Target, an XdhC family protein from Gammaproteobacteria: MNIFTEAAKLEEQNCPFAMAQIVDSRGSTPRHSAQMLVRADGSIVGTIGGGMVERKVIEESLQALQERKPRLFHGRMARNGADAVGSDCGGAMSVFISGHG

Starting antibody Fv: VH: EVQLVQSGAEVKKPGESLKISCKGSGYTSAYYWIGWVRQMPGKGLEWMGIILPELSITRYSPSFQGQVTISADKSITTAYLQWSSLKASDTAMYYCARAELGKGLPFDYWGQGTLVTVSS VL: DIVMTQTPLSSPVTLGQPASISCRSSQSLVNTDGVSYLSWLQQRPGQPPRLLIYKASNRASGVPDRFSGSGAGTDFTLKISRVEAEDVGVYYCMQTLLEPATFGGGTKVEIK

Co-folded model of the target and the binder:
Amino acid sequence: MNIFTEAAKLEEQNCPFAMAQIVDSRGSTPRHSAQMLVRADGSIVGTIGGGMVERKVIEESLQALQERKPRLFHGRMARNGADAVGSDCGGAMSVFISGHG
Amino acid sequence: EVQLVQSGAEVKKPGESLKISCKGSGYTSAYYWIGWVRQMPGKGLEWMGIILPELSITRYSPSFQGQVTISADKSITTAYLQWSSLKASDTAMYYCARAELGKGLPFDYWGQGTLVTVSS
Amino acid sequence: DIVMTQTPLSSPVTLGQPASISCRSSQSLVNTDGVSYLSWLQQRPGQPPRLLIYKASNRASGVPDRFSGSGAGTDFTLKISRVEAEDVGVYYCMQTLLEPATFGGGTKVEIK
């Protein structure tokens, strides 16, 4: 399914959603350029690459909808599960999140 | 074992305030919305709204926006439904239920219900 | 809001005979994954609702296989292959595609 088709549908129905877009990535990440739509219930269209980073982006997206403010998320793909600045060879990404509706 | 245990039945007068509770156990609350559903006597089910306690995100059905307050205390895995001024038309059974975050799923576990009776 | 319409309003059945309940939505419930976000709930007398079927056709844990769901898009059916005494109650369809989530008006199943 095309995420822009879903976004248009949600806008026509006045249903809130967020759009997440990778705007910077370094090292080994599952994706270097991707988009994800996050619906109000936390369900998604598309992906940022899965795993804990994707769940954090979903959470940030829900907050962006609640606050009606865009957010810039910075994440690390470190094996220890921390969102700390990467000190190892893990990947990193920055994701821009905009709320709609 | 997943459980949602609601506070006991209430008998109130019009104009009084009320806060009823829904305590969850047996699951990780960060991954679940808690919803409130009204059932008026002899009637069907009405979705009132939901809360994601981990992030304090609350949304209401337009029919209930401004009529009730949904809140939560994630430290004790408890959601609340409250009225500042009850009306006789608020007499109903109120259920809480959980829905897994992001799965588009219905409520998979339900509380036992809290009967609220508002009479003058 | 998505309007959910159930028929019949009442379904008296003989023990051991099948029952069939219909639910129609005012718009398609198909999500981007191609799945219809329609669920069925059972409410036995004096009890809270219980999830029977989710995503149109998946039985919830602990639900007997005599319950089956079918349909897609806007038209859905719940079938009970052989009604038992414990199946008495009101059955609701529920859509979870769009907020607010909405329920059908209910179908009362009773033994005649």
């Amino acid at each position: 399914m095309n995420i822009f088709t879903e976004a248009a549908k949600l806008e026509e129905q006045n249903c809130p959603f967020a759009m997440a877009q990778i705007v910077d990535s370094r090292g080994s990440t599952p994706r270097h350029s991707a988009q994800m739509l996050v619906r109000a219930d936390g369900s998604i269209v598309g992906t940022i690459g899965g795993g804990m980073v994707e769940r954090k982006v979903i959470e940030e997206s829900l907050q962006a909808l609640q606050e009606r403010k865009p957010r810039l998320f910075h994440g690390r793909m470190a094996r220890n599960g921390a969102d700390a600045v990467g000190s190892d060879c893990g990947g990193a990404m920055s994701v821009f999140i905009s709320g709609h509706g | 074992e997943v459980q949602l245990v609601q506070s006991g039945a209430e008998v109130k007068k019009p104009g009084e305030s009320l806060k009823i509770s829904c305590k969850g156990s047996g699951y990780t609350s960060a991954y679940y919305w808690i919803g409130w559903v009204r059932q008026m006597p002899g009637k069907g089910l009405e979705w009132m709204g939901i809360i994601l306690p981990e992030l304090s995100i609350t949304r209401y059905s337009p029919s209930f926006q401004g009529q009730v307050t949904i809140s939560a205390d994630k430290s004790i895995t408890t959601a609340y439904l409250q009225w500042s001024s009850l009306k006789a038309s608020d007499t109903a059974m109120y259920y809480c239920a959980r829905a897994e975050l992001g799965k588009g799923l219905p409520f998979d576990y339900w509380g036992q219900g809290t009967l609220v009776t508002v009479s003058s | 809001d998505i309007v959910m319409t159930q028929t019949p309003l009442s379904s008296p059945v003989t023990l051991g005979q099948p029952a069939s309940i219909s639910c129609r939505s005012s718009q398609s419930l198909v999500n981007t994954d191609g799945v219809s976000y329609l669920s069925w709930l059972q409410q036995r007398p004096g009890q809270p609702p219980r999830l029977l079927i989710y995503k149109a056709s998946n039985r919830a844990s602990g639900v007997p296989d005599r319950f089956s769901g079918s349909g897609a898009g806007t038209d859905f059916t719940l079938k009970i292959s052989r009604v038992e005494a414990e199946d008495v109650g009101v059955y609701y369809c529920m859509q979870t595609l769009l907020e607010p989530a909405t329920f059908g008006g209910g179908t009362k199943v009773e033994i005649k």

The site considered here comprises target Thr5, Glu6, Lys9, Gln13, Arg55, Glu59, Leu62, Gln63 and Gln66 in helices, Arg39, Gly42 and Ser43 in strands, and Met1, Asn14, Cys15, Ala40 and Asp41 in loops. Antibody residues are labelled HC (heavy chain) or LC (light chain) and numbered sequentially along each chain; unlabelled residues belong to the target. All structures and effects on binding are computed predictions, not laboratory measurements.

## Variant 1

HC G102Y + LC T32V is predicted to be deleterious relative to the starting design. It adds an aromatic ring to CDR-H3 and removes a hydroxyl from CDR-L1. Neither design docks reliably, so contacts cannot explain the difference.

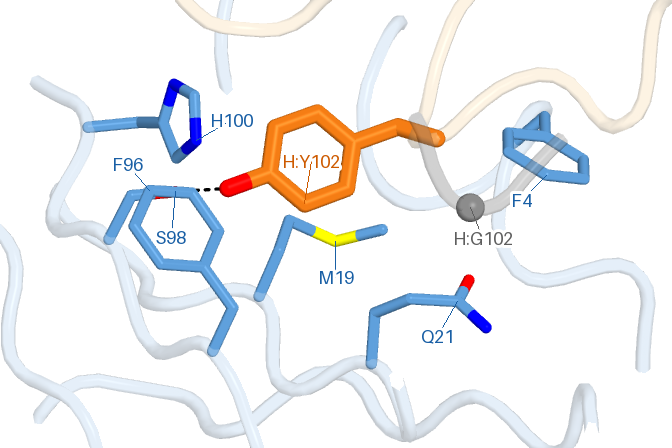
HC G102Y near target Phe4, Met19 and Phe96, with the old binder superposed on the new pose (old side chain gray, new orange, target residues blue). These views use one predicted model apiece and draw its polar contacts as dashes; the text follows the consensus of the predictions, so the two can differ.

## Variant 2

LC N31D gives a poorer predicted binder than the starting design, which is retained. A CDR-L1 amide becomes a negative carboxylate, but the pose remains too uncertain to identify its partners.

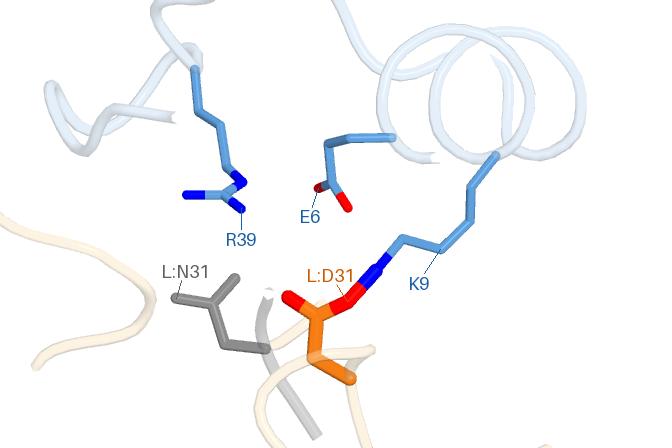
LC N31D with target Glu6, Lys9 and Arg39.

## Variant 3

With HC Y31D + LC T32S, predicted binding is greatly improved. The complex now has a well-defined pose. HC Asp31 in CDR-H1 forms a salt bridge with target Arg55, which an uncharged tyrosine could not do. LC Ser32, a methyl group smaller than threonine, rests against Met1 and hydrogen-bonds to Arg39. Their contributions cannot be separated here, and both are carried forward in the best design so far.

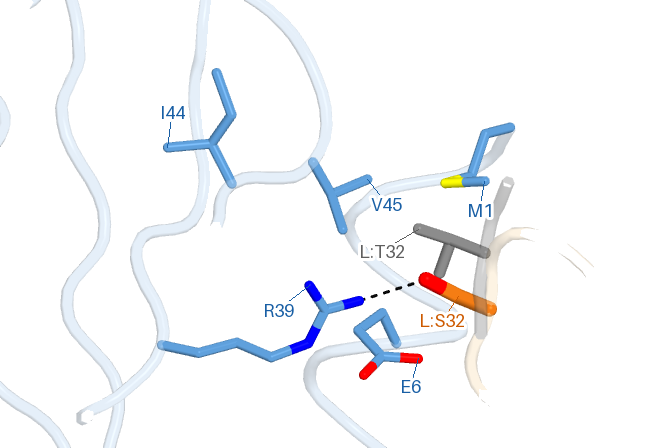
LC T32S with target Met1, Glu6 and Arg39.

## Variant 4

HC D31S + HC R59H is predicted to strongly destabilize the complex. Serine only grazes target Arg55, forfeiting the salt bridge. In CDR-H2, histidine still contacts Ala40 but lacks arginine's hydrogen bond to its backbone. Either loss could be responsible, and new contacts elsewhere with Gln13, Asp41 and Gln66 do not compensate.

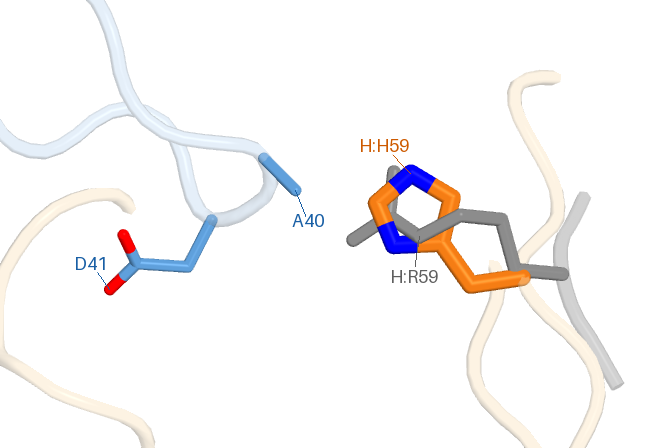
HC R59H with target Ala40 and Asp41.

## Variant 5

HC A30T is predicted to be neutral and is not adopted. This CDR-H1 residue hydrogen-bonds to target Arg55 through its main chain in both designs, which probably explains why the larger side chain matters little.

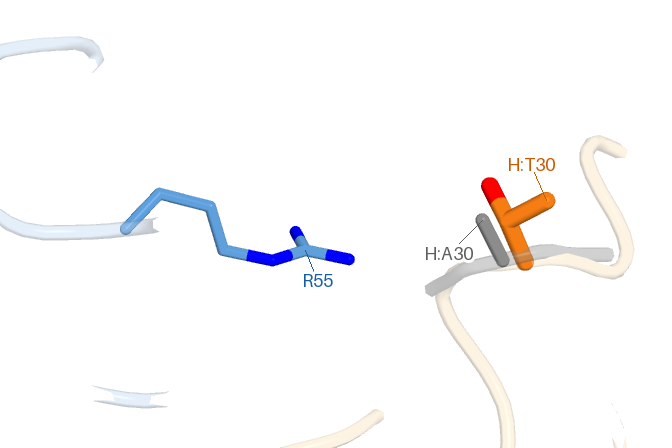
HC A30T with target Arg55.

## Variant 6

Predicted binding is sharply reduced by HC L52E. The CDR-H2 leucine makes only marginal contact with target Leu62, yet with glutamate the antibody has no reliable placement. A charge may be poorly tolerated beside this hydrophobic residue, or leucine may support the loop's shape.

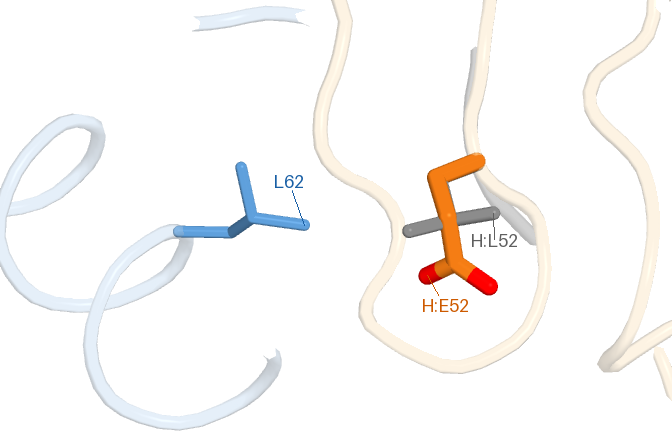
HC L52E near target Leu62, with the variant superposed on the earlier pose.

## Variant 7

HC D31R + HC S56M is a poorer predicted binder than the best design so far. Arginine cannot replace aspartate in the salt bridge to target Arg55 and finds no stable partner. Methionine in CDR-H2 merely brushes Gln66, as serine does. The lost charge pair is the likelier cause, despite added CDR-H3 packing against Asp41 and Gly42.

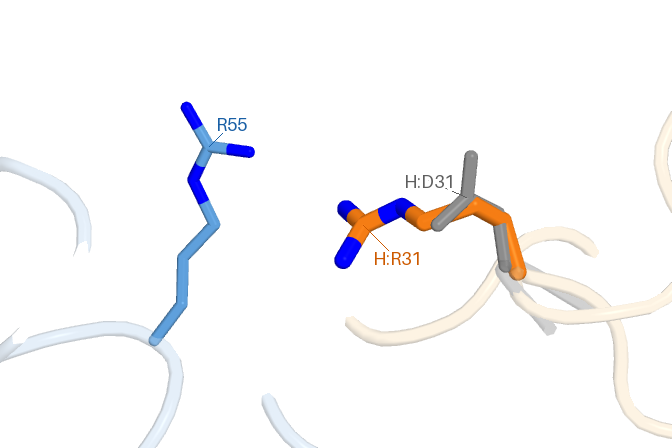
HC D31R with target Arg55.

## Variant 8

HC D31L is predicted to be strongly deleterious. Leucine makes no lasting target contact, and a new main-chain hydrogen bond from HC Leu55 to Gln63 does not make up the difference. This single mutation isolates the value of HC Asp31, most plausibly its negative charge opposite Arg55.

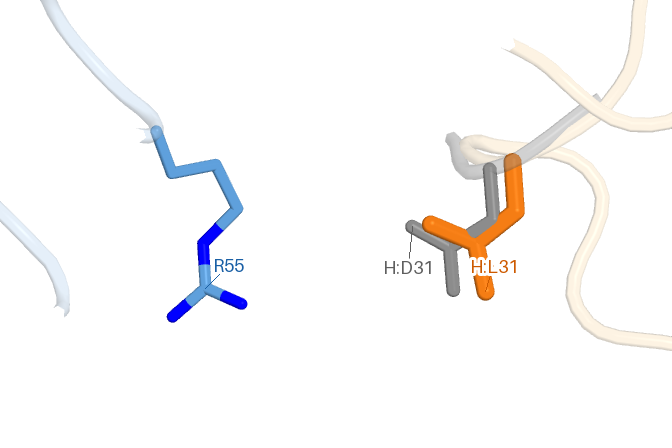
HC D31L with target Arg55.

## Variant 9

LC V30N + LC L98K is predicted to be beneficial and becomes the best design so far. LC position 30 keeps its main-chain hydrogen bond to target Lys9. In CDR-L3, leucine lies against Gln13 and Cys15, whereas lysine, a long chain with a polar tip, retains the Cys15 contact and hydrogen-bonds to the Gln13 backbone.

Elsewhere, HC Leu101 gains contact with Gly42, and HC Leu105 and the HC Lys103 backbone engage Asp41, while LC Ser32 loses Met1 and Arg39. With the changes so dispersed, neither mutation alone can be credited.

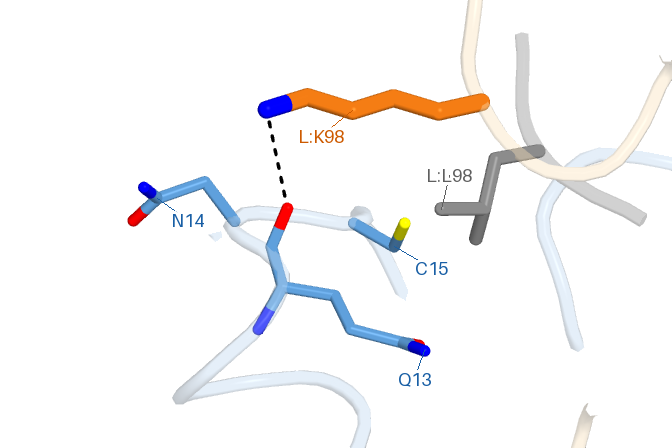
LC L98K with target Gln13, Asn14 and Cys15.

## Variant 10

HC I57Y + HC G102A yields a much poorer predicted binder. Before mutation, HC Ile57 in CDR-H2 sits against the target helix at Leu62, Gln63 and Gln66, and HC Gly102 shares a backbone-to-backbone hydrogen bond with Asp41. Afterwards the pose is uncertain. Added bulk at either position could disrupt a close fit.

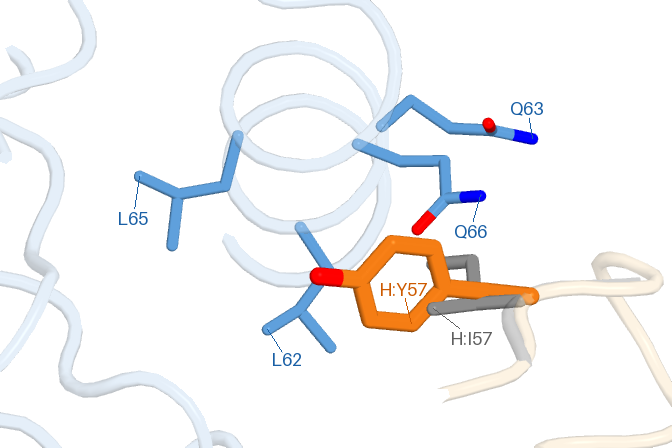
HC I57Y near target Leu62, Gln63, Leu65 and Gln66, with the variant superposed on the earlier pose.

## Variant 11

On its own, HC G102H is predicted to destabilize the complex severely. The glycine backbone bonds to that of target Asp41, while the histidine variant cannot be placed with confidence. Glycine may allow a close approach or a loop conformation that a side chain hinders.

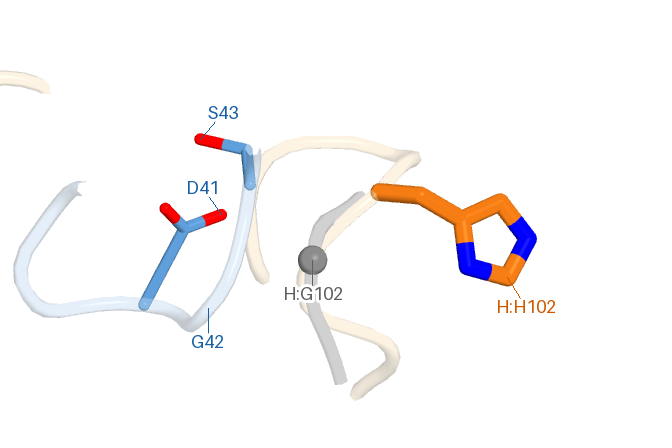
HC G102H near target Asp41, Gly42 and Ser43, with the variant superposed on the earlier pose.

## Variant 12

LC S32N + LC D33I greatly reduces predicted binding. In the best design so far, LC Ser32 lies against target Glu6 and hydrogen-bonds to it through both backbone and hydroxyl. Asparagine preserves the packing and backbone bond but loses the side-chain bond. Isoleucine, although hydrophobic, fails to keep the contact of LC Asp33 with Met1. Both losses may contribute.

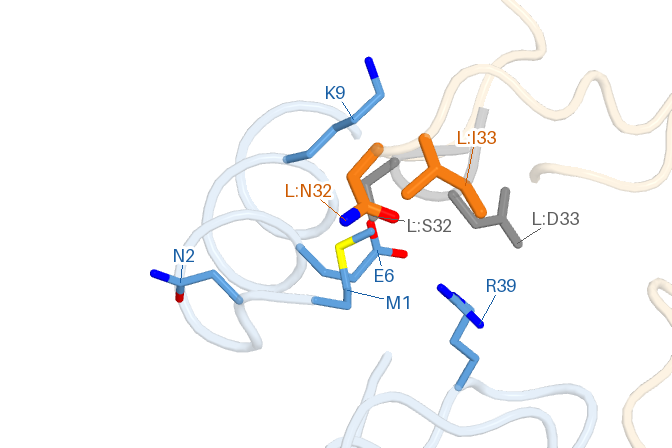
LC S32N + LC D33I with target Met1, Asn2, Glu6, Lys9 and Arg39.

## Variant 13

HC W33M is predicted to be highly deleterious. The CDR-H1 tryptophan presses against target Asp41 and donates a hydrogen bond to its backbone. Methionine has neither the flat ring nor the side-chain donor, which may be why no dependable pose remains.

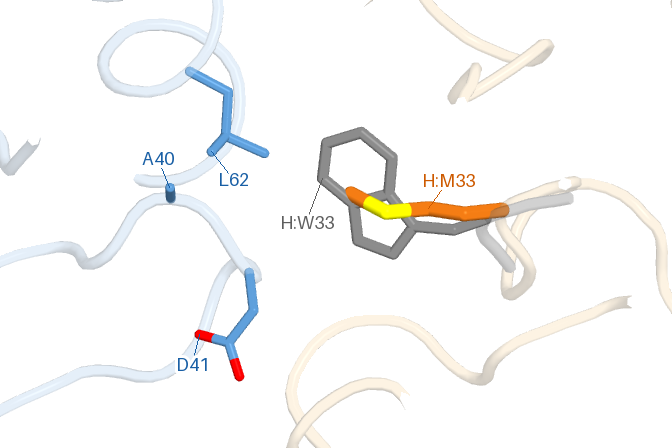
HC W33M with target Ala40, Asp41 and Leu62.

## Variant 14

For HC W33Y + HC L105K, predicted binding is steeply reduced. Both original residues contact target Asp41, and the variant's placement is unresolved. Tyrosine is aromatic but may not reproduce tryptophan's hydrogen-bond geometry. The CDR-H3 lysine offers no evident rescue despite the nearby acid, although its own effect is not isolated.

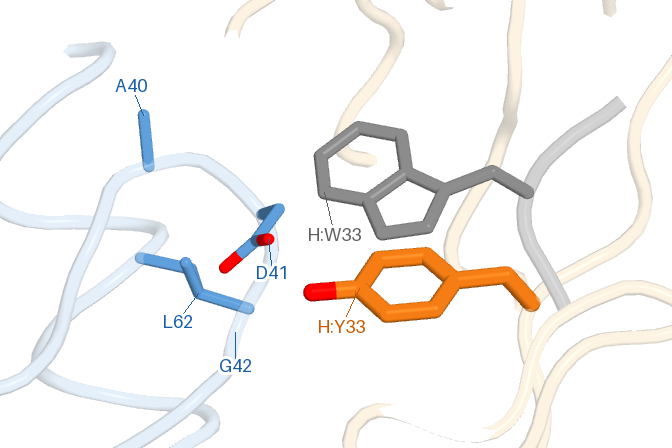
HC W33Y with target Ala40, Asp41, Gly42 and Leu62.

## Variant 15

HC L55N is predicted to destabilize the complex. This CDR-H2 leucine covers target Glu59, Leu62 and Gln63, with a main-chain hydrogen bond to Gln63. Asparagine, similar in size but polar, only skims Glu59 and Gln63, suggesting that this helix face favors nonpolar packing. LC Ser32 also loses its packing against Glu6, and new contacts of HC Trp33 with Leu62 and HC Thr58 with Gln66 do not offset the losses.

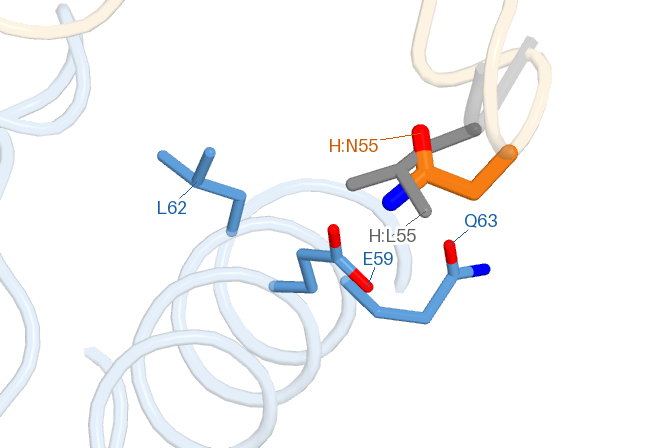
HC L55N with target Glu59, Leu62 and Gln63.

## Variant 16

LC D33N + LC K98V leaves predicted binding essentially unchanged and is not carried forward. Asparagine still meets target Met1 and valine still meets Cys15, but the hydrogen bond to the Gln13 backbone disappears. Unless the mutations offset each other, neither that bond nor either charge appears essential.

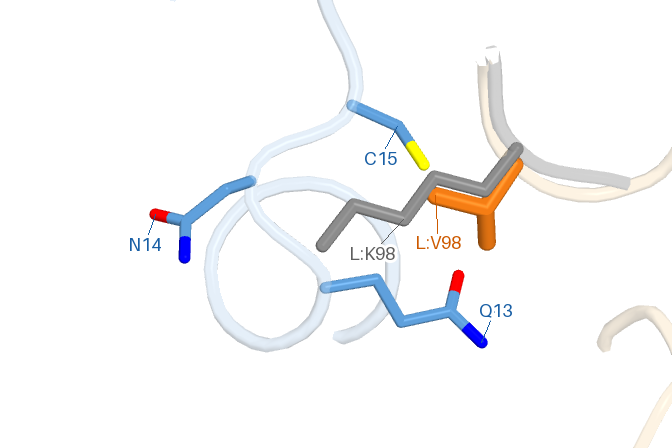
LC K98V with target Gln13, Asn14 and Cys15.

## Variant 17

HC R59W makes a poorer predicted binder. Tryptophan keeps arginine's packing and hydrogen bond at target Ala40 and also reaches Pro16 and Leu65, so local contacts do not explain the result. The ring may shift the wider interface: HC Thr58 and LC Ser32 gain contacts, but HC Leu55 loses Leu62, HC Leu101 loses Gly42, and HC Lys103 loses its bond to Asp41.

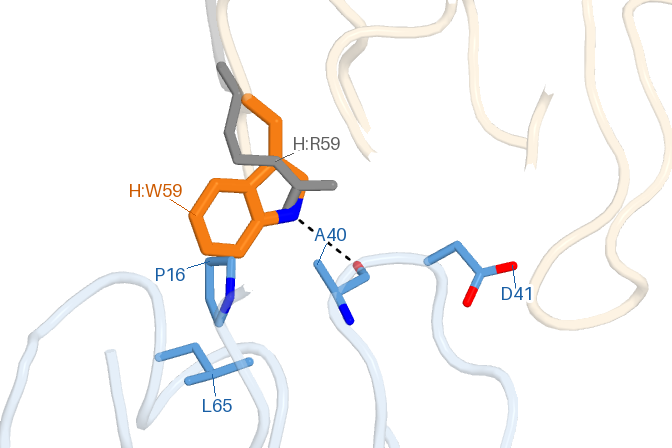
HC R59W with target Pro16, Ala40, Asp41 and Leu65.

## Variant 18

LC Y37K is predicted to stabilize the complex and is retained. The CDR-L1 tyrosine scarcely reaches target Arg39, and lysine places a like charge near it, which would ordinarily be unfavorable. The benefit may be indirect, since LC Ser32 gains packing against Thr5 and LC Leu97 against Gln13, although HC Leu101 leaves Gly42.

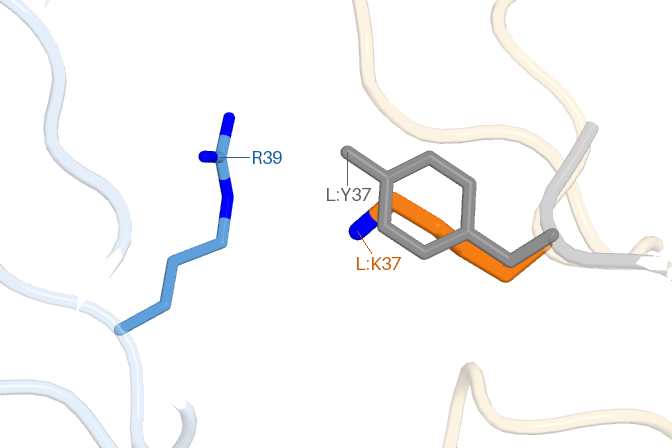
LC Y37K with target Arg39.

## Final design and target preferences

The best design overall: VH: EVQLVQSGAEVKKPGESLKISCKGSGYTSADYWIGWVRQMPGKGLEWMGIILPELSITRYSPSFQGQVTISADKSITTAYLQWSSLKASDTAMYYCARAELGKGLPFDYWGQGTLVTVSS VL: DIVMTQTPLSSPVTLGQPASISCRSSQSLNNSDGVSKLSWLQQRPGQPPRLLIYKASNRASGVPDRFSGSGAGTDFTLKISRVEAEDVGVYYCMQTLKEPATFGGGTKVEIK

It carries HC Y31D + LC V30N + LC T32S + LC Y37K + LC L98K and is a much better predicted binder than the start, with a confidently modelled interface.

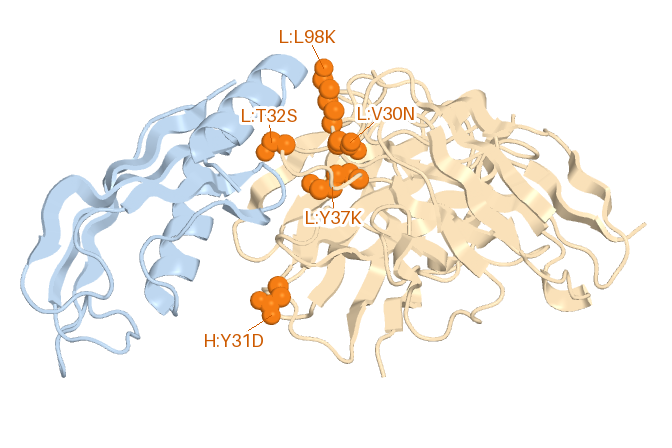
The final complex, with the target pale blue, the antibody pale orange and side chains that differ from the start as orange spheres.

The predictions favor a close fit around the target's Ala40–Asp41 loop. Tryptophan at HC 33 and arginine at HC 59 hydrogen-bond to its backbone, HC Leu105 supplies packing, and the main chain of HC 102–104 bonds to Asp41, with glycine preferred at HC 102. Along the Arg55–Gln66 helix, they favor aspartate at HC 31 opposite Arg55 and aliphatic side chains at HC 52, HC 55 and, less certainly, HC 57.

Near the target's N-terminus, the favored design has a small hydroxyl side chain at LC 32 facing Glu6, and lysine at LC 37 for reasons that remain unclear. HC 30 and LC 98 appear more tolerant. The predictions argue against removing the HC 31 acid, replacing HC Trp33, enlarging HC Gly102 or making HC Leu52 or HC Leu55 polar. They also disfavor tryptophan at HC 59, where extra local contact comes with losses elsewhere.